The target is a DUF4406 domain-containing protein from Eubacteriales, possibly just one domain of it. The binding site is a mostly helical surface with adjoining loops, mixing hydrophobic side chains with charged and polar ones.

The target sequence: MKLVYICSRYRADATHTVEEAVDSALYACSVAISKGYAPIAPHLYLPRCLDDNEPAERAAGTAAGLAFLAVCDEVWQWGKTITEGMAAELARAKELGIPIKVYNTLGIPYEQWNSVKLANDPAYIAECRKAGREL

The starting design, a 67-residue minibinder with two helices: QHLSRAEKLRLFRRKLIRKLKGFEEQAEELLKLKEDDPKGFAKNAKDFSKMMEEFYEEYEKGRRKLR

Co-folded model of the target and the binder:
Amino acid sequence: MKLVYICSRYRADATHTVEEAVDSALYACSVAISKGYAPIAPHLYLPRCLDDNEPAERAAGTAAGLAFLAVCDEVWQWGKTITEGMAAELARAKELGIPIKVYNTLGIPYEQWNSVKLANDPAYIAECRKAGREL
Amino acid sequence: QHLSRAEKLRLFRRKLIRKLKGFEEQAEELLKLKEDDPKGFAKNAKDFSKMMEEFYEEYEKGRRKLR
Repeated sequence: MKLVYICSRYRADATHTVEEAVDSALYACSVAISKGYAPIAPHLYLPRCLDDNEPAERAAGTAAGLAFLAVCDEVWQWGKTITEGMAAELARAKELGIPIKVYNTLGIPYEQWNSVKLANDPAYIAECRKAGREL
Repeated sequence: QHLSRAEKLRLFRRKLIRKLKGFEEQAEELLKLKEDDPKGFAKNAKDFSKMMEEFYEEYEKGRRKLR
């Protein structure tokens, strides 16, 4: 069974809450299971067992997440928007030569979207921008 | 009904996965048209993008409803 690291956002911002990020990551895990993968998503639990006011504990959590990533067969980038935390994970995956697959938040592979030119359809792009949806 | 938020979310995700599998099958068929019938590809790609917009709207509406 292949292991997959779920690389998705966690922290709240102007457009998303932590709860929305957790729900999205759980959906990504469900998609992974439906495809026969064992999903690893440390950001679903590590922030809940660490003191975010302690820089050393935050650093230990980041290192633990990267250690999990290092043993995965694939990394799934869940969403086109890359946050600071995601950037560190993606950089580590590239460094280790672990394949990265990019999905939109619905779980459609971004490569498949490019192949059917939906990502380049002016009408589709315009509608996504009007709704504030990720391409 | 008295389902917990977690139970409602699990049911919602199950529904989304069924829709996702259907769209993946349609995307594969569309890719075959790109090779086998390029004239039909452009028409069907536009129709497929509309269906994906409806799926995204359903996802966002359901996600917000369960907040």

Every structure and change in binding described here is computed, not measured. Substitutions are always in the binder, and each mutant is made from and compared with the template, the best design so far.

Does Glu53→Arg favour or disfavour binding? Glu53, on the binder's second helix, has no steady contact with the target. The prediction strongly disfavours it. The mutant cannot be placed reliably on the target, and the contacts don't explain why, though reversing a charge can have effects beyond touching distance.

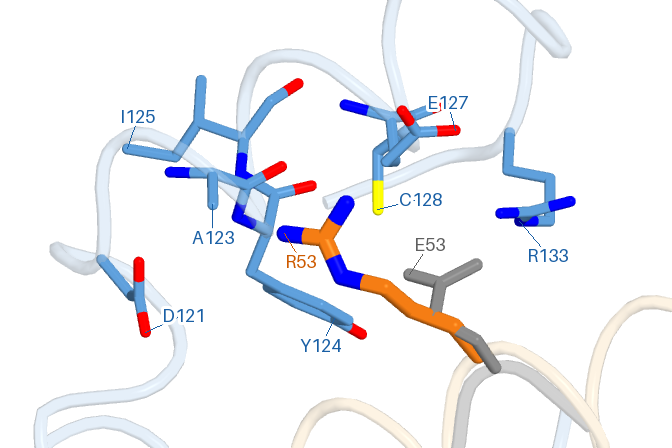
Glu53→Arg laid onto the template's pose near the target's Tyr124, Glu127 and Arg133, with the old side chain gray, the new one orange and target residues blue. Only one of the repeated predictions is pictured each time, with dashes for its possible hydrogen bonds; the text follows the consensus of the predictions, so the two can differ.

Is Glu28→Trp with Arg63→Ala an improvement on the template? Glu28, on the first helix, grazes the target's Gln112, while Arg63, on the second, forms a salt bridge with its Glu20. No, it is a predicted step backward, with an uncertain pose. Alanine cannot keep that bridge, but the bulky tryptophan could also be responsible.

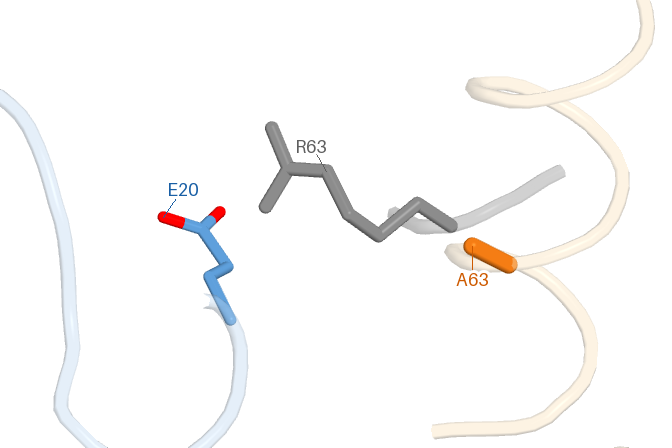
Arg63→Ala beside the target's Glu20.

Are Ala27→Val and Tyr59→Ile together enhancing, neutral or detrimental? Ala27, on the first helix, rests against the target's Gln112, and Tyr59, on the second, against its Leu106. They are predicted to be highly detrimental. No dependable pose emerges. Both new side chains branch close to the backbone, which helices tend to dislike, but their effects cannot be separated.

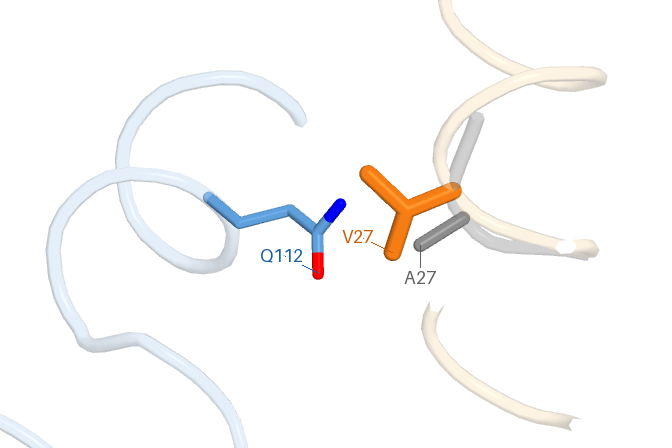
Ala27→Val laid onto the template's pose, with the target's Gln112.

Is the Glu24→Thr mutant a stronger or weaker binder? Glu24, on the first helix, makes a salt bridge with the target's Lys35. The mutant is predicted to be much weaker, and its placement is unclear. Threonine is short and uncharged, so the lysine presumably loses its partner.

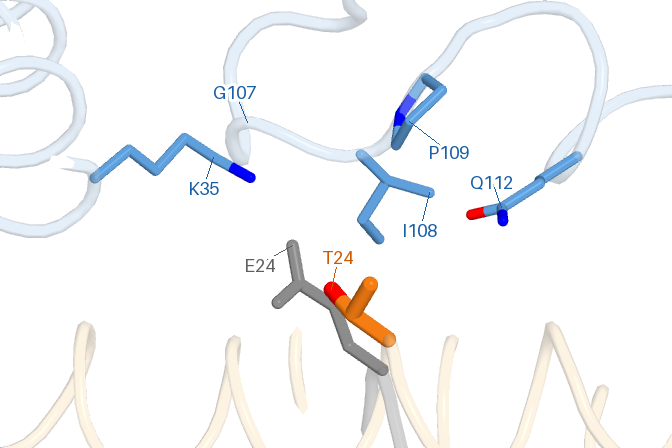
Glu24→Thr near the target's Lys35, Ile108 and Gln112.

Does Glu24→Asp, at that same bridge to Lys35, improve affinity? No, predicted affinity is steady, and the template stays. Aspartate keeps the salt bridge despite being shorter. Taken with threonine, this suggests that charge matters more here than reach.

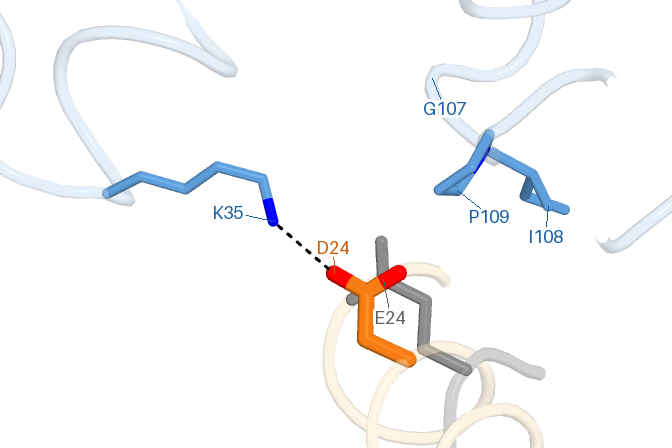
Glu24→Asp with the target's Lys35 and Ile108.

How do Arg5→Tyr and Tyr59→Gln affect binding? Arg5, early in the first helix, pairs with the target's Asp23, and Tyr59 lies against its Leu106. The pair is predicted to disfavour binding, and the pose is unresolved. Removing a positive charge or an aromatic ring could each account for that.

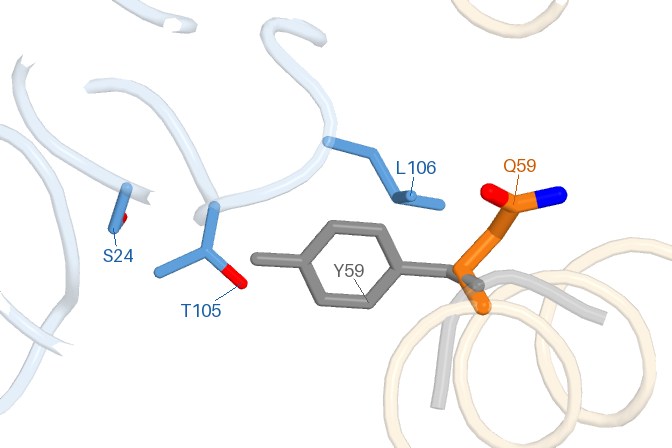
Tyr59→Gln near the target's Ser24, Thr105 and Leu106.

Does Leu31→Asn with Arg67→Ser improve on the template? Leu31, on the first helix, brushes the target's Gln112 and Ser115, while the terminal Arg67 leans on its Glu20. No, the two designs are predicted to be roughly equal, so neither substitution is kept. Asn31 just reaches Ser115, Ser67 skims the target's Glu19, and the binder's Arg5 gains a salt bridge with Glu19. The old contacts may be minor, or the new bridge may compensate.

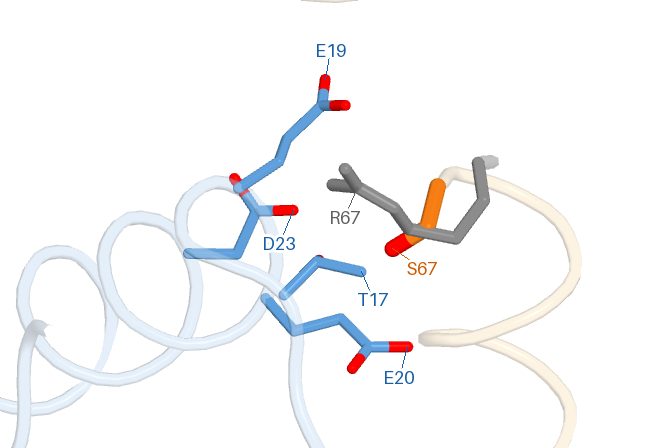
Arg67→Ser near the target's Glu19, Glu20 and Asp23.

What is the effect of Tyr59→Met alone, replacing the ring that meets the target's Leu106? It is predicted to be detrimental, with no trustworthy pose. Methionine is hydrophobic but flexible, so this spot seems to need something more of tyrosine, perhaps its broad, rigid face.

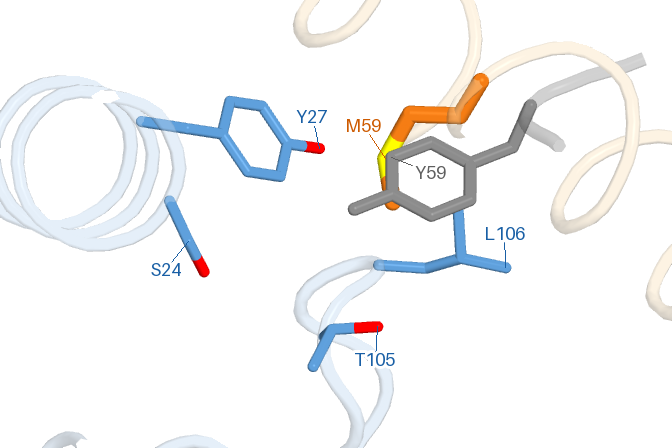
Tyr59→Met with the target's Tyr27 and Leu106.

Do Phe55→Tyr and Tyr59→Lys make a stronger or weaker binder? Both original rings sit on the second helix and press against the target's Leu106. The prediction is far weaker binding, without a settled pose. A hydroxyl and a charge both add polarity to a hydrophobic contact, which probably suits it poorly.

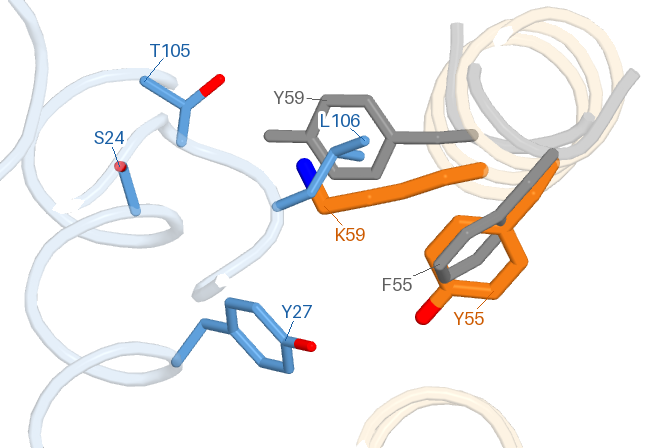
Phe55→Tyr and Tyr59→Lys around the target's Tyr27 and Leu106.

Does affinity improve when Phe55→Tyr comes with Glu57→Asp? Phe55 touches the target's Leu106, whereas nearby Glu57 makes no lasting target contact. No, predicted affinity drops, and the pose is doubtful. The hydroxyl is again a suspect, but aspartate is also a poorer helix former than glutamate.

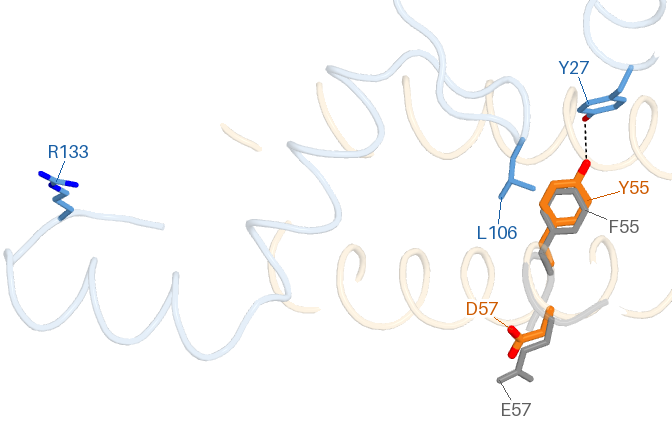
Phe55→Tyr and Glu57→Asp with the target's Tyr27, Leu106 and Arg133.

Is binding favoured by Arg13→Val with Phe55→Leu? Arg13, on the first helix, lies across the target's Leu26 and Tyr27 and hydrogen-bonds to its Ser30, while Phe55 meets its Leu106. Binding is predicted to be disfavoured, and no clear arrangement emerges. Both replacements are smaller, so either might leave a gap.

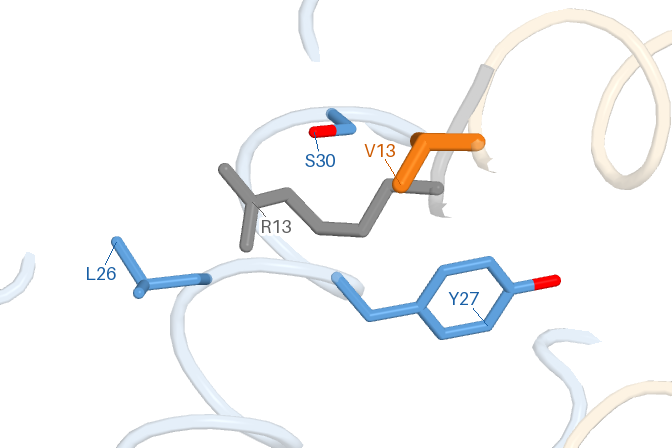
Arg13→Val facing the target's Leu26, Tyr27 and Ser30.

Is Ala27→Leu, at the contact with the target's Gln112, an improvement? Yes, it is a predicted improvement and becomes the template. Leu27 still touches Gln112. Elsewhere, the binder's Ser49 meets the target's Trp113 and Arg63 meets its Asp23, while Arg5 loses its bridge to Asp23. Leucine probably fills more space than alanine while remaining comfortable in a helix, unlike the valine tried alongside Tyr59→Ile.

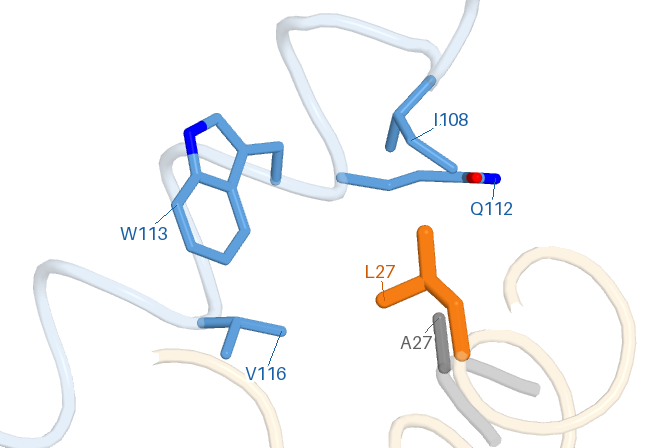
Ala27→Leu among the target's Ile108, Gln112, Trp113 and Val116.

How should Lys21→Ile with Tyr59→His be classed? Lys21, on the first helix, only grazes the target's Ser34, and Tyr59 covers its Leu106. The pair is predicted to be severely detrimental, leaving the pose in doubt. Histidine's smaller, more polar ring may be a poor stand-in for tyrosine, though Ile21 could contribute.

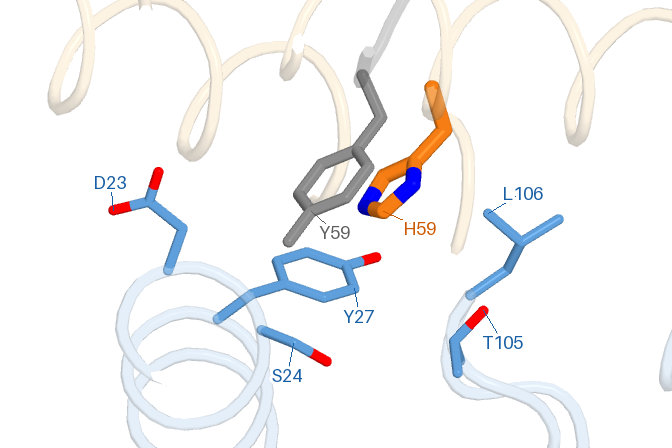
Tyr59→His near the target's Asp23, Tyr27 and Leu106.

Is the mutant with Ile17→Val and Leu66→Ile stronger or weaker? Ile17, on the first helix, nestles against the target's Tyr27, Ser30 and Val31, while Leu66, ending the second, has no steady target contact. It is predicted to be stronger, and both substitutions carry forward. Val17 keeps the same neighbours and Ile66 stays clear of the target. The binder's Arg13 loses its hydrogen bond to Ser30, and Arg67 its contact with the target's Glu19, so the contacts don't explain the gain.

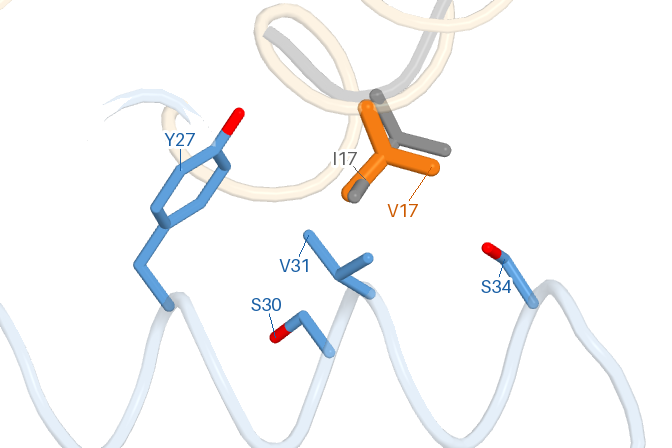
Ile17→Val against the target's Tyr27, Ser30 and Val31.

Do Ala42→Ile and Arg63→Asn improve affinity? Ala42, early in the second helix, makes a backbone hydrogen bond to the target's Asn120, and Arg63 now bridges its Glu20 and Asp23. Yes, predicted affinity improves, and this mutant becomes the template.

Ile42 packs against the target's Tyr124, Ile125 and Cys128, while Asn63 touches Asp23 without the salt bridges. The binder's Phe41, Lys46 and Arg67 gain contacts with the target's Tyr124, Ala119 and Glu19, respectively. The binder's Arg5 loses a bridge to Glu19, and its Leu30 leaves the target's Val116. The added hydrophobic packing is a plausible cause, though neither substitution is tested alone.

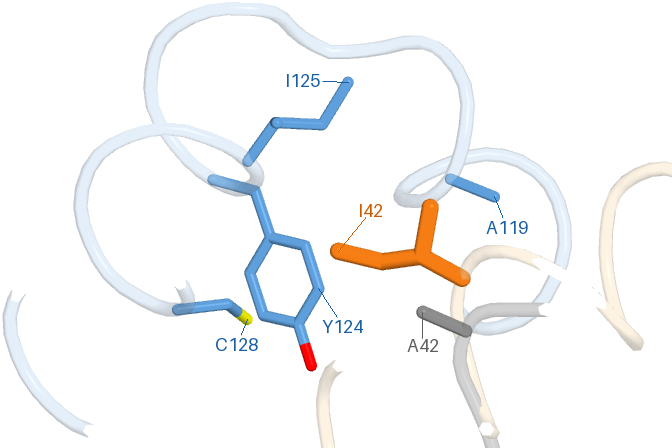
Ala42→Ile with the target's Tyr124, Ile125 and Cys128.

Do Lys34→Val and Phe55→Met favour or disfavour binding? Lys34, late in the first helix, hydrogen-bonds to the target's Ser115, and Phe55 rests on its Leu106. They heavily disfavour predicted binding, with no reliable placement. Valine's side chain cannot make that bond and methionine lacks the ring, so either loss could matter.

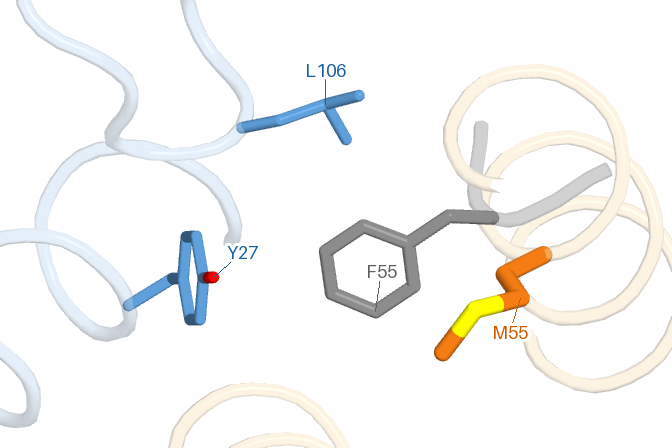
Phe55→Met laid onto the template's pose beside the target's Tyr27 and Leu106.

Is Leu31→Thr with Tyr56→Met an improvement on the template? Leu31 now sits against the target's Gln112, and Tyr56, on the second helix, against its Leu106. No, it is predicted to be a large step backward. Met56 still reaches Leu106, but Thr31 hardly touches Gln112, and the binder's Phe48 loses contact with the target's Trp113. Looser packing is the likely reason, without either substitution being singled out.

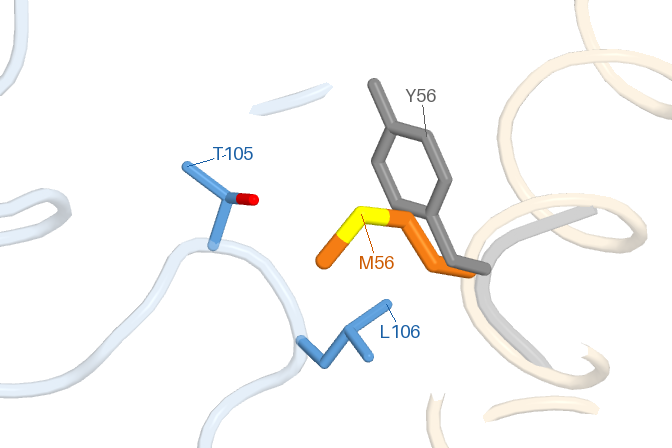
Tyr56→Met beside the target's Thr105 and Leu106.

The best design overall carries Ile17→Val, Ala27→Leu, Ala42→Ile, Arg63→Asn and Leu66→Ile. It is predicted to bind far better than the starting design, with a confidently modelled interface.

Its sequence: QHLSRAEKLRLFRRKLVRKLKGFEEQLEELLKLKEDDPKGFIKNAKDFSKMMEEFYEEYEKGNRKIR

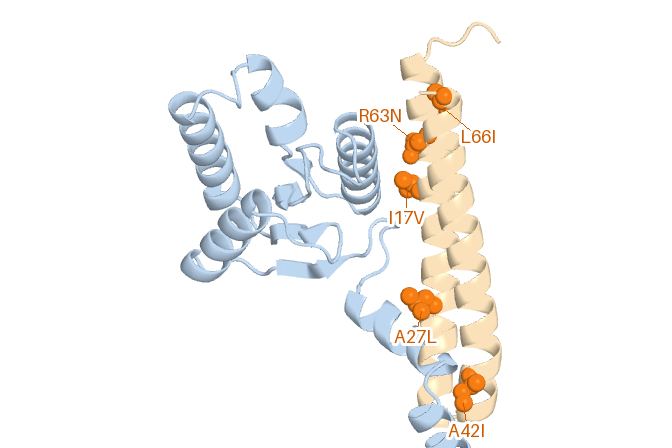
The final complex, with the target pale blue, the binder pale orange and side chains that differ from the start as orange spheres.

For this target, the predictions favour broad hydrophobic packing from both helices. On the first, Arg13, Leu16, Val17 and Leu20 cover the patch around the target's Tyr27 and Val31. Position 24 needs an acidic side chain for the target's Lys35, and leucine at 27 suits its Ile108 and Gln112.

On the second helix, the predictions favour keeping aromatic Phe55, Tyr56 and Tyr59 around the target's Leu106, although only position 59 is tested alone. Phe48 and Met52 cover the target's Trp113, and a larger hydrophobic residue at 42 appears to suit the patch around its Tyr124.

The changes to avoid are those that strip the charge from position 24, put arginine at 53, or swap those rings for flexible or more polar side chains. Salt bridges from binder positions 5 and 63 look more negotiable, since the best design does without them.